# Designing a nanobody against an Anaerotignum protein

The target is a dinitrogenase iron-molybdenum cofactor biosynthesis domain-containing protein, possibly just one domain.

Target: MRLALLGGFLVRVAIPTRDGRIESVFSRAEEFTIYDVEIELVKSKVTAPLGGRELGSFLMEEAINVVICGKIRSGTRNIMRVKRVELLYGVTGNADDIMIRYLSGERLGNVDENAFWSNDGEGLE

Starting nanobody: QVQLVESGGGLVQAGGSLRLSCAASGYIFSINAMGWFRQAPGKEREGVAAMKVKTGAILYADSVKGRFTISRDKGKNTVYLQMDSLKPEDTATYYCAATSNKLWHLEWDHWGQGTQVTVSS

Modelled complex:
Amino acid sequence: MRLALLGGFLVRVAIPTRDGRIESVFSRAEEFTIYDVEIELVKSKVTAPLGGRELGSFLMEEAINVVICGKIRSGTRNIMRVKRVELLYGVTGNADDIMIRYLSGERLGNVDENAFWSNDGEGLE
Amino acid sequence: QVQLVESGGGLVQAGGSLRLSCAASGYIFSINAMGWFRQAPGKEREGVAAMKVKTGAILYADSVKGRFTISRDKGKNTVYLQMDSLKPEDTATYYCAATSNKLWHLEWDHWGQGTQVTVSS
């Protein structure tokens, strides 16, 4: 029986792309396709250039919550962690097809599951 | 099974602050994210803030970004929502929630009973 309560978040997902396909090496990305996702629905889709911005600035300015990408270096993965952005990496294919798989709950690529404590136990008690 | 218990709700004047707490217990090893939702009378339930338990990734609703802060204690199964610069439109029942889904946007599995937050003008 499906629960009647719909409780998900609006999530902005960025995929580095060239001509609708994922850019296989993250450092070569010049633009991103950005999807607004809620539950099973893409609510909007835009392409935005990195435009000379540092990655961290891009992530914050475009309000990115999730990055799905191909090959990515550990230093760049650390930027995602510091900015509190979820990262799925090692993914290939057409960006729209990747989003269909993502919406369905398919396990994509590698999730960066190493614990880090950027907000670890400060406790606001 | 997972139990979530909220505390910290109440009545506060606009511009004030409040901190909500949510303690998780039971079979929590499958939980991938914890967070807060709210529902005002006559409105749909909406996500407020969430945190991935393993990575620390955080998501805020646009309406609360910069005013609300989600946090957790290291080693504890408790998340907090610090609510600053409160506005009358923040008045709602606030629910702690948890999900075993790997993805934020999917339906969340576990819910607390809710705690009332009322912001007077």
């Amino acid at each position: 029986m499906r629960l009647a309560l719909l409780g998900g978040f609006l999530v902005r997902v960025a995929i580095p792309t060239r001509d609708g396909r994922i850019e296989s090496v993250f450092s070569r990305a010049e633009e991103f396709t950005i999807y607004d996702v809620e539950i099973e629905l893409v609510k909007s889709k835009v392409t935005a250039p990195l435009g000379g911005r540092e990655l961290g600035s891009f992530l914050m300015e475009e309000a990115i919550n999730v990055v799905i990408c191909g090959k990515i270096r550990s230093g760049t993965r650390n930027i995602m962690r510091v900015k509190r952005v979820e990262l799925l990496y090692g993914v290939t294919g057409n960006a729209d097809d990747i989003m269909i798989r993502y919406l369905s709950g398919e396990r994509l690529g590698n999730v960066d599951e190493n614990a880090f404590w950027s907000n670890d136990g400060e406790g606001l008690e | 099974q997972v139990q979530l218990v909220e505390s910290g709700g109440g009545l506060v004047q606009a511009g004030g602050s409040l901190r909500l707490s949510c303690a998780a217990s039971g079979y929590i090893f499958s939980i991938n994210a914890m967070g807060w939702f709210r529902q005002a009378p006559g409105k749909e339930r909406e996500g407020v803030a969430a945190m991935k338990v393993k990575t620390g990734a955080i998501l805020y609703a646009d309406s609360v970004k910069g005013r609300f802060t989600i946090s957790r204690d290291k080693g504890k199964n408790t998340v907090y929502l610090q609510m600053d610069s409160l506005k009358p439109e923040d008045t709602a029942t606030y629910y702690c929630a948890a999900t075993s889904n790997k993805l934020w946007h999917l339906e969340w599995d576990h819910w607390g009973q809710g705690t009332q937050v009322t912001v007077s003008s």

The site combines hydrophobic target residues, including Phe9, Val11 and Ile39, with charged ones such as Arg84, Glu86 and Arg107. The binder meets it through CDR2, CDR3 and some framework residues, numbered sequentially along the chain. All structures and outcomes here are computed, and none is measured.

## Step 1: L59I

Binder Leu59 in CDR2 touches target Phe9 and Asn65. What does its isomer do?

Prediction: The effect is positive, and L59I joins the running best. Isoleucine keeps both contacts and adds target Val11, so its branching probably suits this hydrophobic patch.

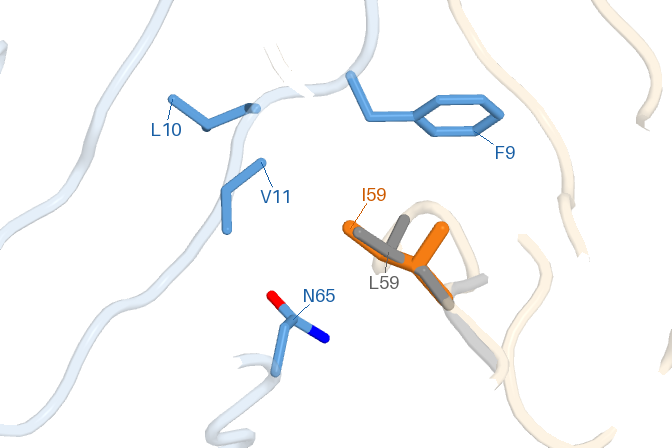
L59I near target Phe9, Val11 and Asn65, with the old side chain gray, the new one orange and target residues blue. Here and below, any dashes link polar atoms that lie close in one sampled model; only those that persist from model to model count as bonds in the text.

## Step 2: H105L

Binder His105 in CDR3 lies against target Val37 through Ile39 and hydrogen-bonds to the backbone of target Tyr102 and Leu103. How does leucine compare?

Prediction: It underperforms in silico, so histidine stays. No reliable binding arrangement emerges, but leucine's inability to form side-chain hydrogen bonds may matter.

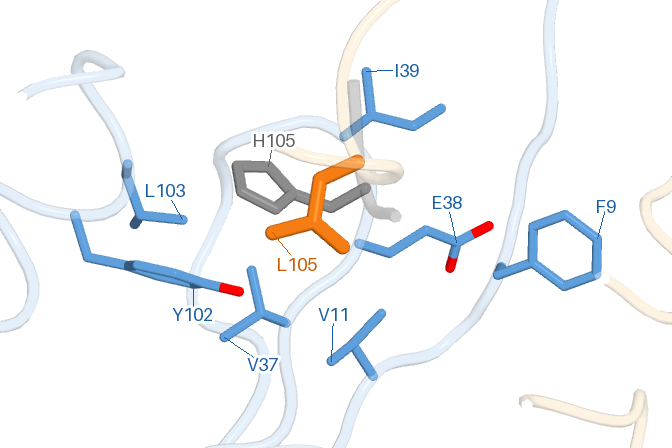
H105L near target Val37, Ile39, Tyr102 and Leu103.

## Step 3: T55G and K102Y

Binder Thr55 in CDR2 touches target Glu113, while Lys102 in CDR3 sits near target Arg107. What follows from changing both?

Prediction: The effect is strongly positive, and both are kept. Tyr102 rests against target Arg107, plausibly replacing charge repulsion with ring contact. Gly55 grazes target Phe116 and Trp117, and binder Lys54 loses a salt bridge to target Glu113. Neither change can be credited alone.

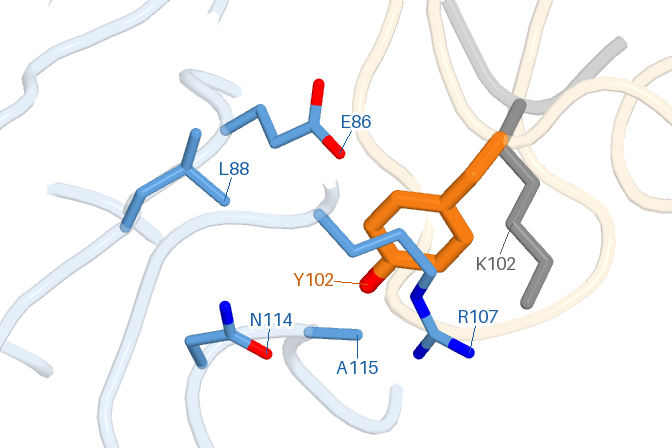
K102Y near target Leu88 and Arg107.

## Step 4: L106T and H110Y

In binder CDR3, Leu106 only brushes target Leu103 and Gly105, and His110 has no lasting contact. How does this pair fare?

Prediction: It outperforms in silico and becomes the running best. The binder shifts and Thr106 meets target Ile39, perhaps because a shorter side chain fits there. Tyr110 still lacks a stable contact, and its share is unknown.

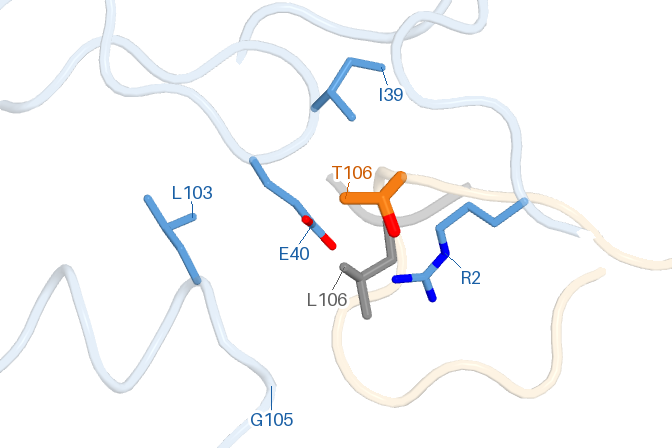
L106T near target Ile39, Leu103 and Gly105.

## Step 5: K52N and K54R

In binder CDR2, Lys52 forms a salt bridge with target Glu86, and Lys54 touches target Glu113. What happens with asparagine and arginine?

Prediction: The variant is predicted to bind far more weakly and is dropped. Asn52 hydrogen-bonds to target Glu86, while Arg54 pairs backbones with target Asn114 and Ala115. Losing the salt bridge may contribute, as may binder Thr106 leaving target Ile39.

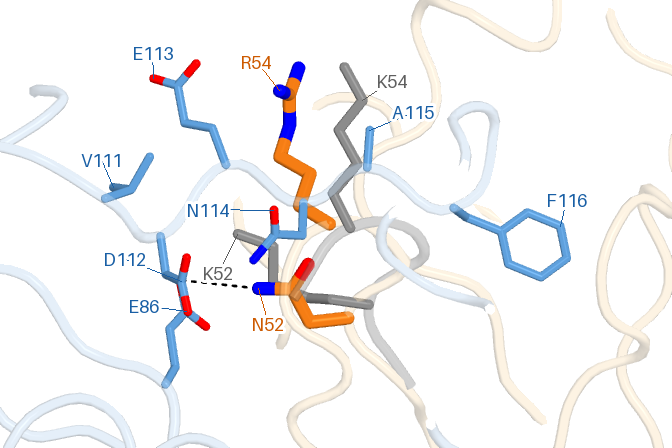
K54R and K52N near target Glu86, Glu113 and Asn114.

## Step 6: K54R and T106L

Binder Lys54 and Thr106 touch target Glu113 and Ile39, respectively. What do longer side chains bring?

Prediction: The effect is negative, and neither is kept. Arg54 gains a salt bridge to target Glu113, but Leu106 only skims target Ile39 and nearby residues. That fits a preference for threonine without isolating it.

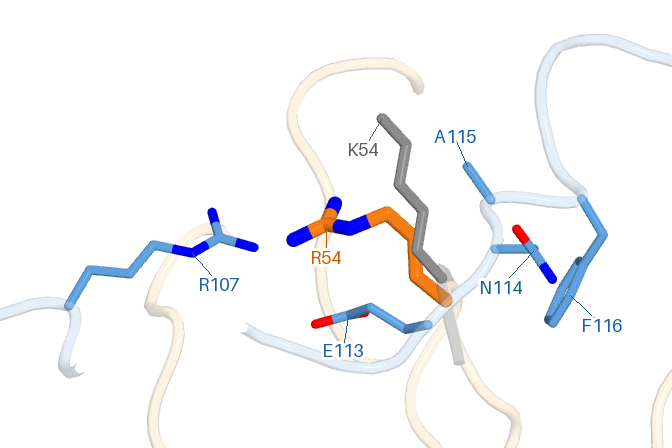
K54R near target Glu113, Asn114 and Ala115.

## Step 7: K52N and N101S

Binder Lys52 pairs with target Glu86, while Asn101 in CDR3 has no persistent partner. What if both shrink?

Prediction: Weaker binding is expected, leaving the running best unchanged. Asn52 hardly reaches target Glu86, and Ser101 finds no partner. The missing charge pair is a likely cost, though serine may contribute.

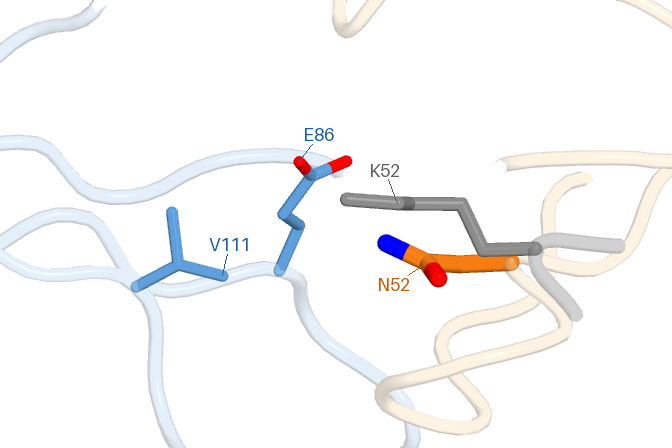
K52N near target Glu86 and Val111.

## Step 8: I58Y and W104Q

Binder Ile58 in CDR2 touches target Arg84 and pairs backbones with it. Trp104 in CDR3 touches and hydrogen-bonds to target Glu86. How do their replacements perform?

Prediction: They underperform badly in silico and are discarded. The binder has no dependable placement, so contacts cannot explain the result. Glutamine can donate hydrogen bonds but lacks tryptophan's broad surface.

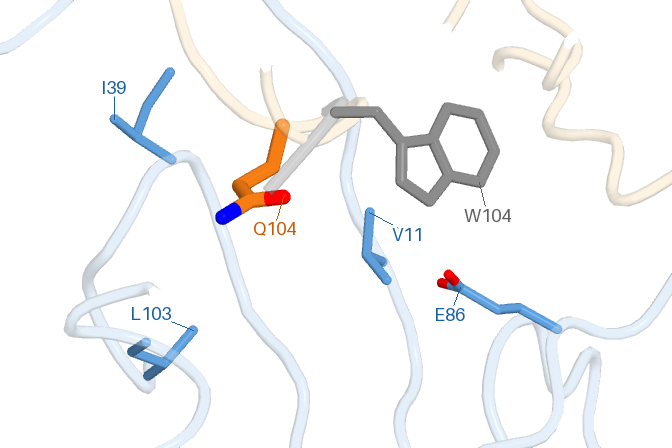
W104Q near target Val11 and Glu86, with the variant laid onto the earlier design's pose.

## Step 9: A57P and I59F

In binder CDR2, Ala57 touches target Glu86, and Ile59 meets target Phe9, Val11 and Asn65. What do two rings do here?

Prediction: The effect is strongly negative, so both are rejected. The modelled arrangement is uncertain. Proline might distort the backbone, or phenylalanine might crowd the patch.

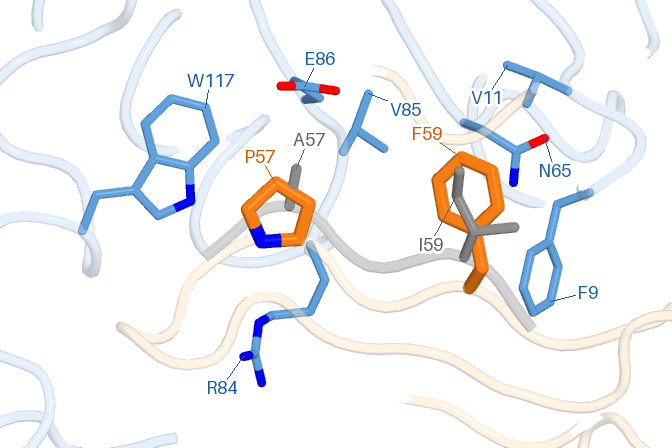
I59F and A57P near target Phe9, Val11, Asn65 and Glu86.

## Step 10: G55D

Binder Gly55 makes a backbone hydrogen bond with target Glu113. What does aspartate do?

Prediction: This variant is predicted to bind much more weakly, and glycine remains. Asp55 loses that bond and grazes target Glu86. Any side chain may be awkward here, and an acid probably adds repulsion.

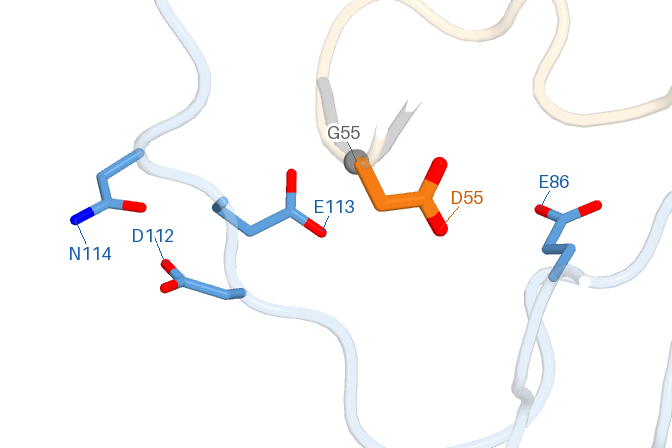
G55D near target Glu86, Asp112 and Glu113.

## Step 11: Y102F

Binder Tyr102 contacts target Arg107 and Val111. Does its hydroxyl matter?

Prediction: Removing it has a negative effect, so tyrosine stays. The binder shifts, and Phe102 keeps target Arg107 but trades Val111 for Glu106. The hydroxyl may help position the ring, although it shows no hydrogen bond to the target.

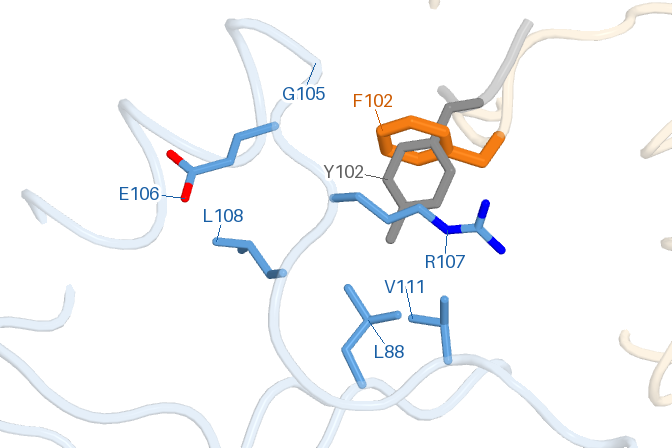
Y102F near target Glu106, Arg107 and Val111.

## Step 12: A57G

Binder Ala57 rests against target Glu86. What follows from removing its methyl group?

Prediction: Glycine underperforms in silico and is set aside. It only brushes target Arg84 through Glu86, and binder Gly56 loses its hydrogen bond to target Arg84. The methyl probably supplies contact and steadies the loop.

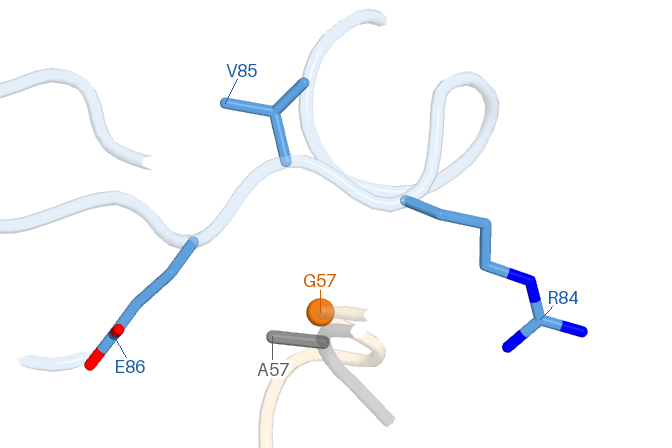
A57G near target Arg84, Val85 and Glu86.

## Step 13: Y102F and L103P

In binder CDR3, Tyr102 meets target Arg107 and Val111, and Leu103 meets the target's own Tyr102 and Leu103. How does this combination compare?

Prediction: Binding is expected to weaken, and neither change is retained. In a shifted arrangement, Phe102 touches target Leu88 and Arg107, and Pro103 touches target Gly105. Y102F underperforms alone, so proline's part is unclear.

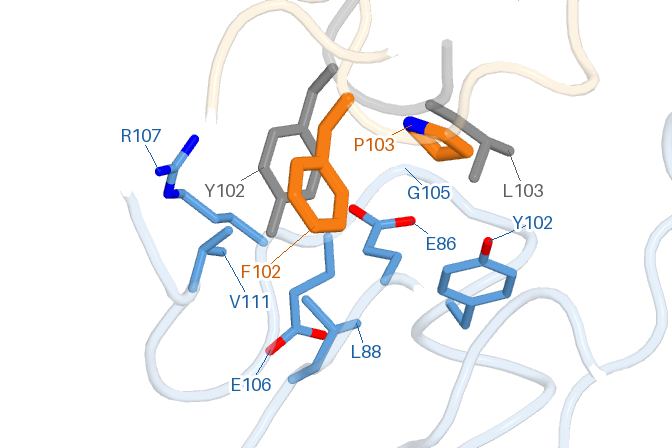
Y102F and L103P near target Leu88, Gly105 and Arg107.

## Step 14: G55Y and W104Y

Binder Gly55 and Trp104 hydrogen-bond to target Glu113 and Glu86, respectively. What does tyrosine at both positions do?

Prediction: The effect is strongly negative, and the running best stands. Tyr55 gains contacts including target Met80, Arg81 and Val85, while Tyr104 touches target Val11. Both original hydrogen bonds disappear, which may outweigh the gains.

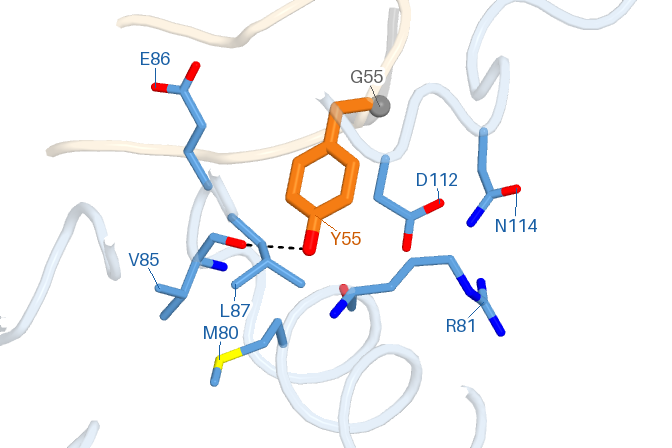
G55Y near target Met80, Arg81, Val85 and Glu86.

## Step 15: K52D and Y102L

Binder Lys52 pairs with target Glu86, and Tyr102 lies against target Arg107 and Val111. How do an acid and a leucine fare?

Prediction: They underperform by a wide margin in silico and are dropped. The binder moves, Asp52 has no stable contact, and Leu102 merely grazes target Glu86. Charge repulsion and the lost ring are both plausible causes.

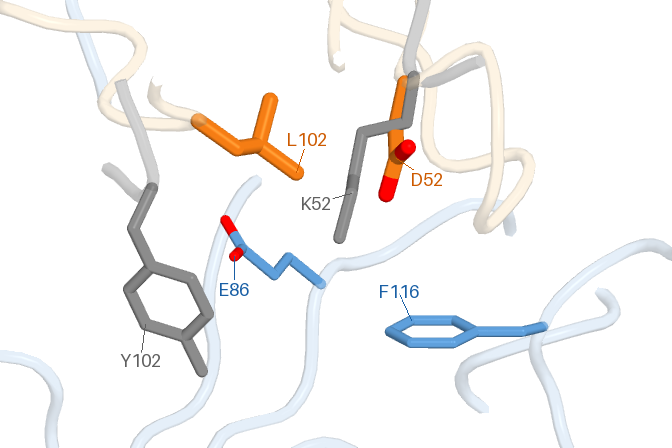
Y102L and K52D near target Glu86 and Phe116, with the old binder laid onto the new pose.

## Step 16: N101G

Binder Asn101 has no lasting target contact. What does glycine do there?

Prediction: Much weaker binding is expected, so asparagine stays. Gly101 also lacks a partner, but the binder shifts. Its Leu103 leaves target Tyr102 and Leu103, and its Trp104 loses the hydrogen bond to target Glu86. Asparagine may help shape CDR3.

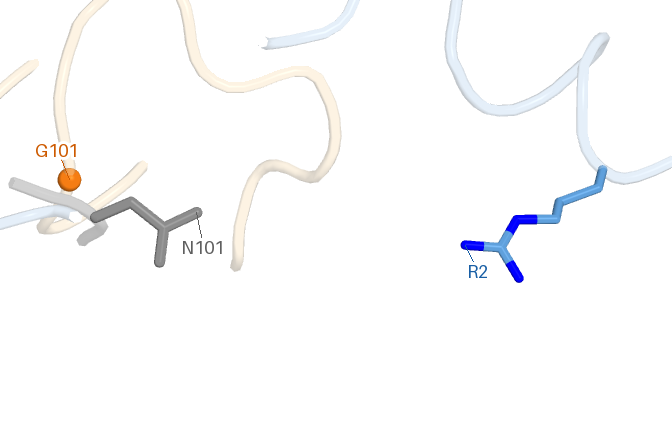
N101G with target Arg2.

## The resulting design

The overall best comes from step 4 and carries T55G, L59I, K102Y, L106T and H110Y. It far outperforms the start in silico, with moderate confidence in its modelled interface.

Final nanobody: QVQLVESGGGLVQAGGSLRLSCAASGYIFSINAMGWFRQAPGKEREGVAAMKVKGGAIIYADSVKGRFTISRDKGKNTVYLQMDSLKPEDTATYYCAATSNYLWHTEWDYWGQGTQVTVSS

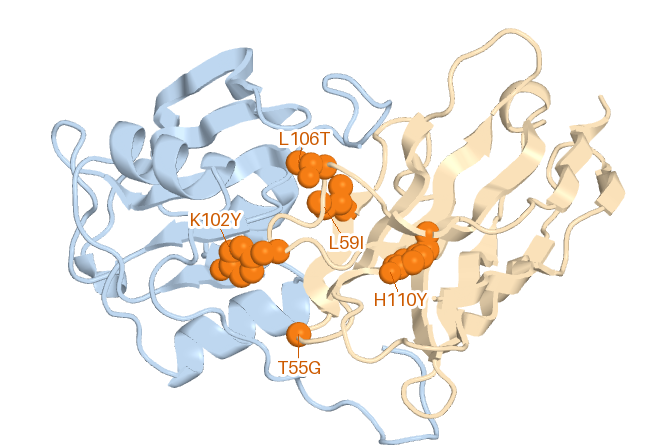
The whole final complex, with the target pale blue, the binder pale orange and side chains differing from the start as orange spheres.

## What this target wants

In binder CDR2, the predictions favor Lys52 opposite target Glu86, Gly55 beside target Glu113, Ala57 next to the backbone pairing with target Arg84, and Ile59 against target Phe9 and Val11.

In binder CDR3, they favor Asn101, apparently for loop shape, Tyr102 against target Arg107, and His105 as a hydrogen-bonding ring. Trp104 at target Glu86 and a compact Thr106 at target Ile39 also look suitable, although these positions, like 52, are changed only in pairs.

The predictions argue against acids near target Glu86 and Glu113, glycine at binder positions 57 and 101, and exchanging established hydrogen bonds for bulk.